The binder covers a surface of a betaproteobacterial autoinducer binding domain-containing protein that combines a largely hydrophobic sheet face, an exposed strand edge and a rim of polar loops and helices. All structures here are predictions, and every effect on binding is computed from them rather than measured.

Target sequence: MLPGGYSAVMQARDRGEFREEVVRFTHKLGFETVSAIAIIDHGMGKSEFINIDNTPADYGEPYADPTYYRRDPVMQHCKRQSVPIIWNQETYVEHGAADLWEQQATYGYRTGIAMALHLPEGKHFLLGVDRDQPLPADPEELQRLVADLQLFAVHAQDAAMRLLVPPRNSPNALR

Starting binder: SSSSLVSVLFALFFLRRFFRKFSDVRIDVSVADGVSEDEVFRKVVESLRRGGSDDSTDIYIIVDVDS

Computed backbone of the complex, before any changes:
Amino acid sequence: MLPGGYSAVMQARDRGEFREEVVRFTHKLGFETVSAIAIIDHGMGKSEFINIDNTPADYGEPYADPTYYRRDPVMQHCKRQSVPIIWNQETYVEHGAADLWEQQATYGYRTGIAMALHLPEGKHFLLGVDRDQPLPADPEELQRLVADLQLFAVHAQDAAMRLLVPPRNSPNALR
Amino acid sequence: SSSSLVSVLFALFFLRRFFRKFSDVRIDVSVADGVSEDEVFRKVVESLRRGGSDDSTDIYIIVDVDS
């Protein structure tokens, strides 16, 4: 049985309510942290995006060195594929990025699930959940988590696009 | 171009694990032709660091060719 709450994210009235619903669903699914980004690429070098992130306030400063982020195997997967990736320490070790995992693990980012929805009209939605505990060992239980997260992501991206980028409207929408 | 900018925006997903203070903030980015992906990344990160002290709910970043 799928967990409830899909309709709640669709009914968010503003960015704050959207954030609250995303975090609530993340916790219901058994994960502590979530990162999400909605992107609209308009072409001609113009893009807009918004992100949601409940990373702890004491998390370190971002690196400006682009070679650092390119080595992240989870990000590289999501850039190329819409199929969710389930990751842990071994994922990073196998891709020669054990140091990246060791750094994030000090903040509780030890396992997770991430996915990207690559959509028409230059739209993309990335969603990742993370925790400091092993993922379920039972393959069927793990698959249900991935399925629930992916179904949530579809609803969340629709709400994100509606709330974060107003639709093209007639003058009536401005009243 | 658009392809380079989209690739940088995907990379911001990773960086946001390290840079939460821009949560819930809408960000517009404009990039001139001829700017490399690495330079777009560096300038976007630099702009976000500076914009983090701003009271605004929207951030506008313009990345141009270095001269």

The binder lays its first helix across the sheet, pairs a strand with the target's edge, and rests its second helix on the rim. Each round modifies the best design so far, called the parent sequence.

Round 1 swaps binder Arg16 to Val, where the arginine only grazes the target's Ser35 and Thr55. With valine in place, predicted binding falls. No reliable pose emerges, perhaps because a branched, nonpolar side chain suits neither the helix nor these polar neighbours.

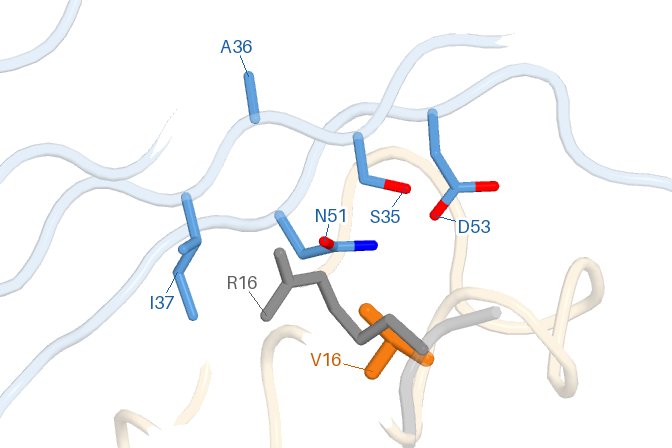
Arg16 to Val near the target's Ser35, Asn51 and Asp53, with the old side chain gray, the new one orange and target residues blue. Dashes in these pictures mark polar contacts in a single prediction; the text counts only contacts that most of the models share.

Round 2 swaps Leu12 to Glu and Arg17 to Phe. Leu12 has no stable contact, while Arg17 touches the target's Tyr59 and Tyr109, hydrogen-bonds to Gln104 and pairs with Asp130. Scoring places the modelled variant below the parent sequence. Its placement is uncertain; losing the salt bridge is a plausible cause, though the swaps are not separated.

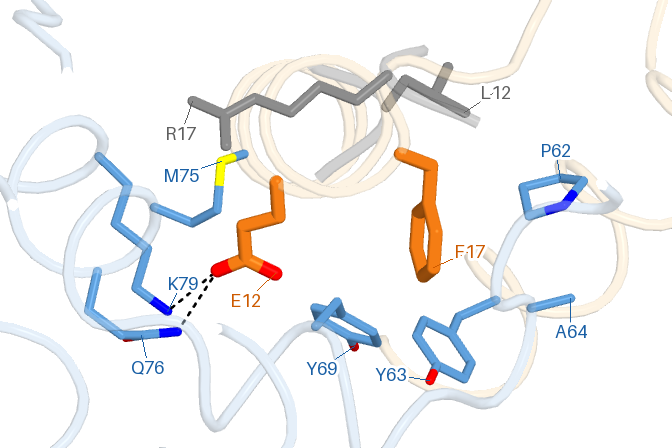
Arg17 to Phe and Leu12 to Glu, with the target's Tyr63, Tyr69 and Met75.

Round 3 swaps Phe14 to Leu, Arg16 to Ser, Arg20 to Lys and Ser30 to Glu. On the target, Phe14 touches Tyr69 and Asp72, Arg16 grazes Ser35 and Thr55, Arg20 bonds to Thr55 near the like-charged Arg19, and Ser30 brushes Gly45 and Lys46. The set is predicted to bind better and becomes the parent sequence. Leu14 adds the target's Met75, Ser16 hydrogen-bonds to Ser35 and Thr55, Lys20 makes backbone bonds with Ala57 and Asp58, and Glu30 meets Lys46. Better loop pairing and less repulsion may both contribute.

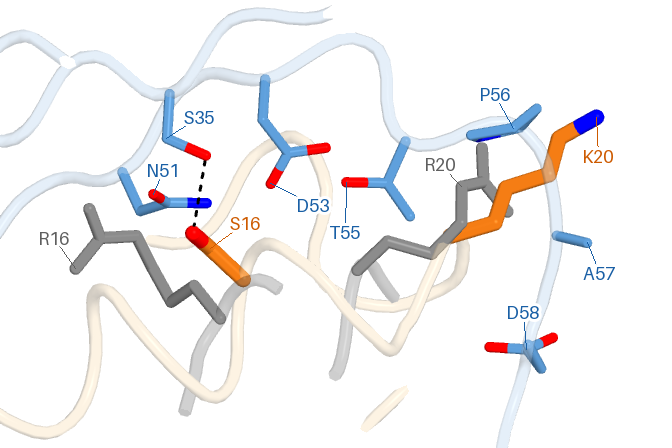
Arg16 to Ser and Arg20 to Lys, with the target's Ser35, Thr55, Ala57 and Asp58.

Round 4 swaps Asp24 to Gln, Val25 to Ala, Asp54 to Arg and Asp58 to Glu. Binder Asp24 and Asp58 form salt bridges with the target's Arg15, Val25 pairs with its Asn51 backbone, and Asp54 has no stable contact. Together they shift predicted binding very unfavorably. Gln24 takes over the Asn51 pairing, but the bridges to Arg15 vanish, a likely cost.

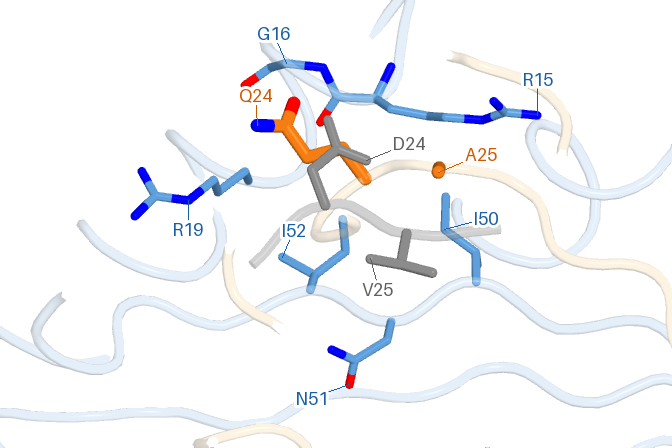
Asp24 to Gln and Val25 to Ala, with the target's Arg15, Asn51 and Ile52.

Round 5 swaps Phe41 to Met in the second helix, where the ring rests on the target's Ala64, Asp65, Pro66 and Tyr69. With methionine in place, expected binding falls steeply. No dependable pose remains; a flexible chain may brace this patch poorly.

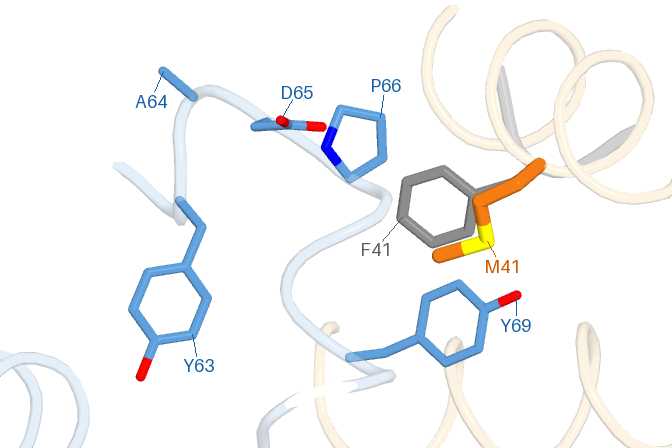
Phe41 to Met, with the target's Ala64, Pro66 and Tyr69.

Round 6 swaps Phe18 to Gln. Phe18 bonds to the target's Tyr59 backbone and lies against Tyr63, Gln104, Tyr107 and Tyr109. The prediction lands far below the parent sequence. Gln18 keeps only Tyr63, and binder Lys20 loses its hold on the target's Pro56 and Ala57. This aromatic niche probably needs a large nonpolar occupant.

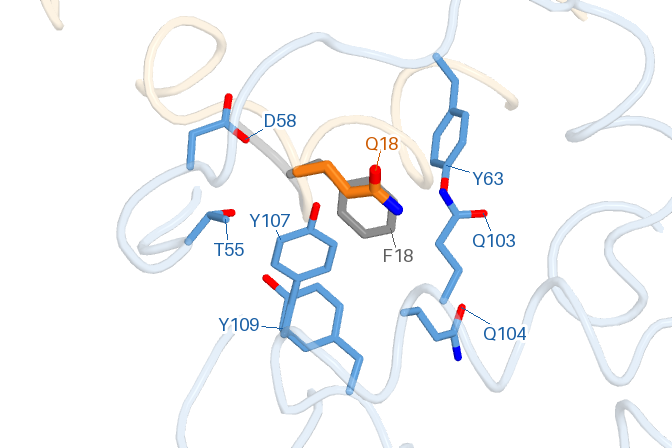
Phe18 to Gln, with the target's Tyr63, Gln104, Tyr107 and Tyr109.

Round 7 swaps Phe10 to Tyr and Leu14 to Gln. Phe10 sits among the target's Ile39, Cys78, Lys79, Ala116, His118 and Leu126, and Leu14 touches Tyr69, Asp72 and Met75. The pair improves predicted binding and is carried forward. Tyr10 hydrogen-bonds to the target's His118 and His124, and Gln14 to Asp72. Both seem to satisfy polar partners while preserving most packing.

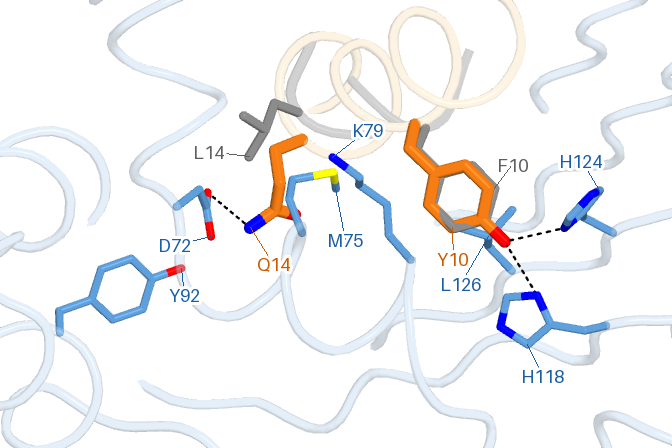
Phe10 to Tyr and Leu14 to Gln, with the target's Asp72, His118 and His124.

Round 8 swaps Phe18 to Glu and Asp28 to Phe. Phe18 fills its niche and pairs with the target's Tyr59 and Gly60 backbone; Asp28 sits near the like-charged Glu48. Modelled binding shifts sharply for the worse. Phe28 packs against the target's Glu48, but Glu18 leaves Tyr107 and Tyr109, and binder Arg17 loses its bonds to Gln104 and Tyr109. As in round 6, the vacated niche is the likely cause.

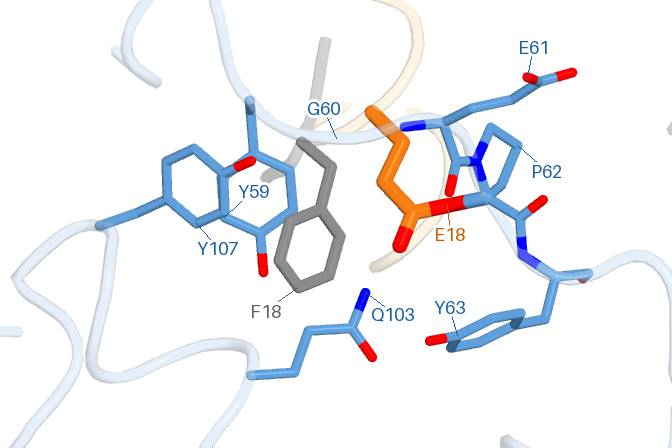
Phe18 to Glu, with the target's Tyr59, Glu61, Tyr63 and Tyr107.

Round 9 swaps Ser2 to Pro, Phe13 to Asp, Asp24 to Ser and Glu30 to Arg. On the target, Ser2 bonds to Asp41, Phe13 covers Ser35, Ile37, Met75, Ala114 and Leu126, Asp24 pairs with Arg15, and Glu30 touches Lys46. Predicted binding drops heavily. No trustworthy pose forms, and burying an acid at position 13 is one likely culprit.

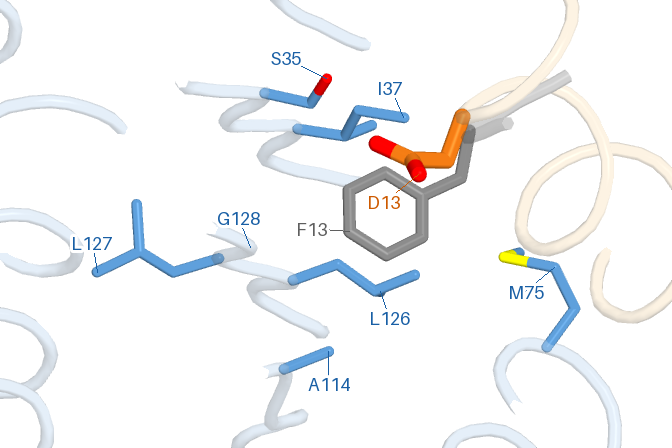
Phe13 to Asp, with the target's Ile37, Met75 and Leu126.

Round 10 swaps Tyr10 to Arg, Ala11 to Gly, Ile27 to Leu and Thr57 to Ser. Tyr10 fills the pocket by the target's histidines, Ala11 touches its Tyr69, Ile27 pairs with and packs against its Phe49, and Thr57 has no stable contact. The computed result is far below the parent sequence. The pose is unresolved; arginine may be repelled by the target's Lys79, and glycine may loosen the helix.

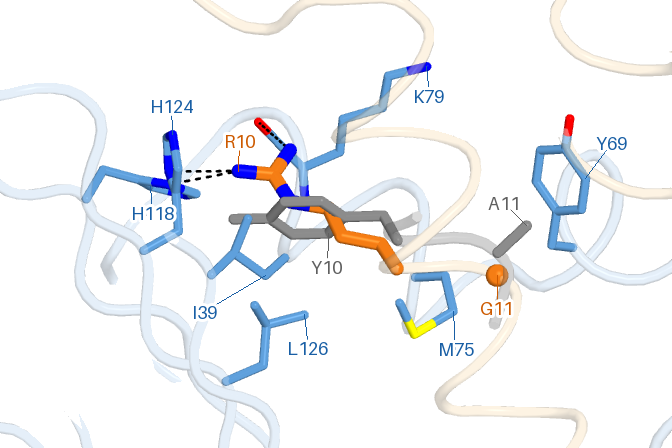
Tyr10 to Arg and Ala11 to Gly, with the target's Tyr69, Lys79 and His124.

Round 11 swaps Ala11 to Tyr and Phe41 to Ile. Both touch the target's Tyr69, and Phe41 also covers Ala64 through Pro66. Predicted binding is about the same, and the parent sequence stays. Ile41 retains only Tyr69, while Tyr11 adds a hydrogen bond to the target's Glu61, so gain and loss may cancel.

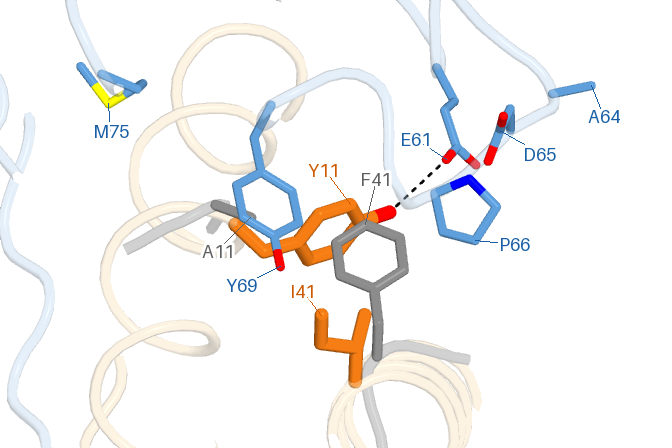
Ala11 to Tyr and Phe41 to Ile, with the target's Glu61, Pro66 and Tyr69.

Round 12 swaps Leu9 to Ile, Tyr10 to Phe, Phe13 to Leu and Lys21 to Glu. Leu9 touches the target's Ile39 and Phe49, Tyr10 bonds to its histidines, Phe13 covers its sheet, and Lys21 holds its Asp58. The shift in expected binding is strongly unfavorable. Ile9 keeps its partners, but Phe10 lacks the hydrogen bonds, Leu13 covers less, and Glu21 lets go, perhaps repelled by Asp58.

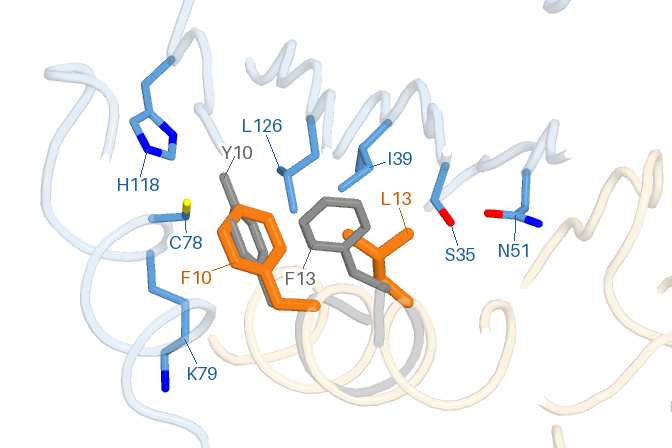
Tyr10 to Phe and Phe13 to Leu, with the target's Ser35, His118 and Leu126.

Round 13 swaps Ile27 to Ser and Val45 to Asn. Ile27 lies against the target's Phe49, while Val45 has no stable target contact. Modelled binding falls a long way. No clear pose survives, possibly because polar replacements uncover Phe49 or weaken the binder's own core.

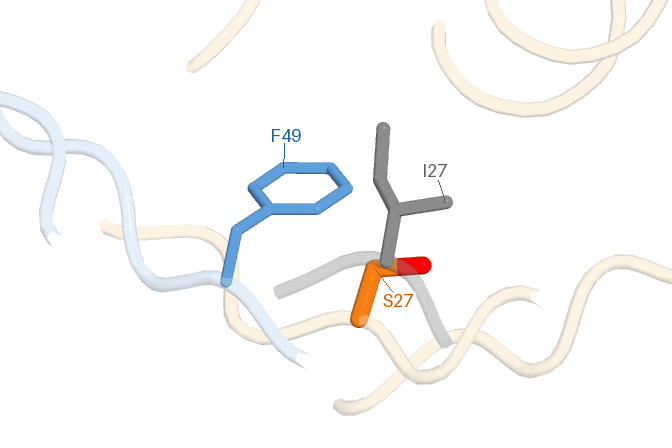
Ile27 to Ser, with the target's Phe49.

Round 14 swaps Tyr10 to Phe, Ala11 to Gly, Gln14 to Asn and Lys21 to Pro. On the target, these hold the histidines, Tyr69, Asp72 and Asp58, respectively. The variant is predicted to rank far below the parent sequence. Asn14 still bonds to Asp72, but Phe10 loses the histidine bonds, Gly11 scarcely reaches Tyr69, and Pro21, lacking a backbone NH, releases Asp58. The losses probably add up.

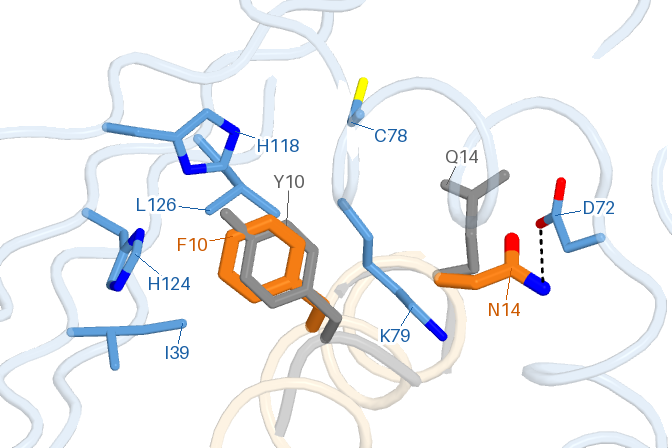
Tyr10 to Phe and Gln14 to Asn, with the target's Asp72, His118 and His124.

Round 15 swaps only Ile27 to Leu, at the strand position that pairs with and packs against the target's Phe49. Predicted binding improves, and this becomes the parent sequence. Leu27 makes the same contacts, so they do not explain the gain. The result suggests that other swaps caused the decline in round 10.

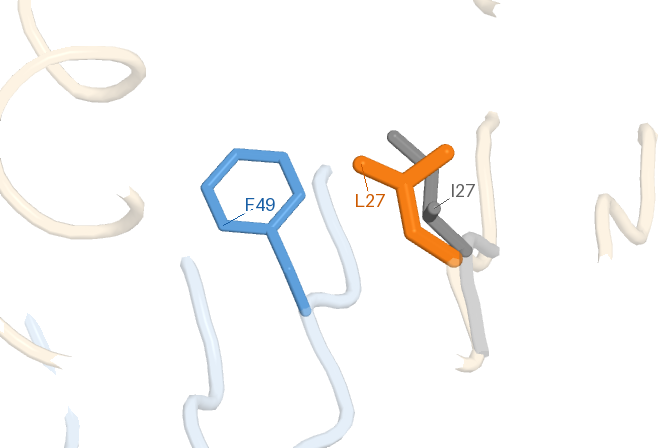
Ile27 to Leu, with the target's Phe49.

Round 16 swaps Phe22 to Leu and Val25 to Ala, both hydrogen-bonded through their backbones to the target's Asn51. They shift computed binding very unfavorably. Those bonds persist, but binder Val6 loses the target's Asp41 and Tyr10 loses its Ile39. Smaller side chains may support the helix less well from within the binder.

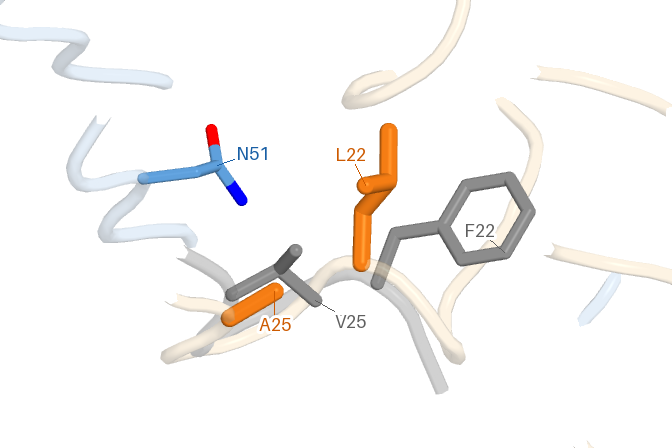
Val25 to Ala and Phe22 to Leu, with the target's Asn51.

Round 17 swaps only Gln14 to Asn. The glutamine now hydrogen-bonds to the target's Asp72 and Tyr92 and touches Val74. With asparagine in place, predicted binding falls sharply. Asn14 contacts only the target's Met75; one methylene shorter, it apparently cannot hold the same polar arrangement.

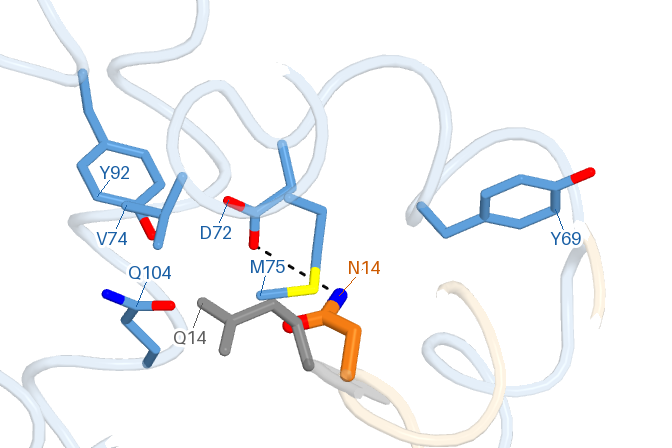
Gln14 to Asn, with the target's Asp72, Met75 and Tyr92.

Round 18 swaps Tyr10 to Arg, Ala11 to Gly, Ser16 to Arg and Lys21 to Gly. Tyr10 fills its pocket, Ala11 grazes the target's Tyr69, Ser16 brushes its Ser35, and Lys21 holds its Asp58. Scoring puts the modelled variant far below the parent sequence. No reliable pose appears, as in round 10, which casts suspicion on the shared swaps at positions 10 and 11.

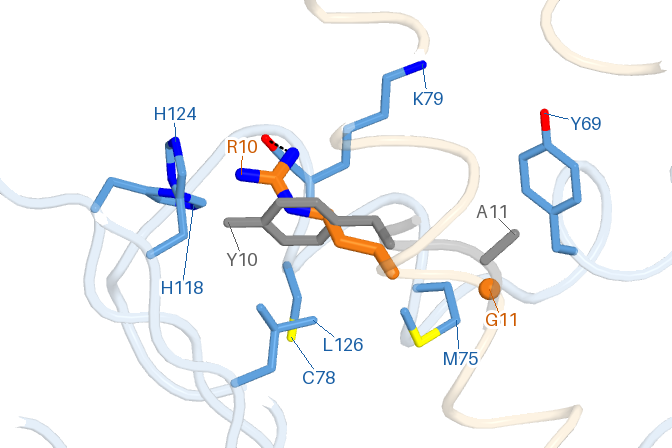
Tyr10 to Arg and Ala11 to Gly, with the target's Tyr69, Lys79 and His124.

The best design comes from round 15 and carries Tyr10, Gln14, Ser16, Lys20, Leu27 and Glu30. It is predicted to bind far better than the starting binder, with a confidently modelled interface.

Final binder: SSSSLVSVLYALFQLSRFFKKFSDVRLDVEVADGVSEDEVFRKVVESLRRGGSDDSTDIYIIVDVDS

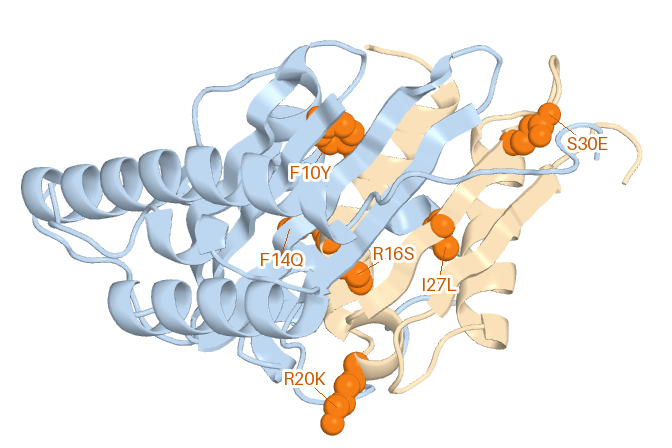
The final complex, with the target pale blue, the binder pale orange and side chains that differ from the start as orange spheres.

Against this target, the predictions favor aromatic anchors at binder positions 10, 13 and 18: tyrosine reaching the target's His124, and phenylalanines over its Ile37 and Leu126 and beside its Tyr107. They favor glutamine at 14 for the target's Asp72 and Tyr92, arginine at 17 for its Asp130, and an acid at 24 for its Arg15. Lysines at 20 and 21 suit the target's Pro56 to Asp58 loop. The binder strand does best paired along the target's edge with leucine at 27 against Phe49, supported by bulky nonpolar residues at 22, 25 and 41.

The predictions disfavor polar or charged replacements for the aromatic anchors, a shorter amide at 14, valine at 16 and methionine at 41. Glycine in the first helix and smaller side chains at 22 and 25 also look risky, although that evidence comes only from combined swaps.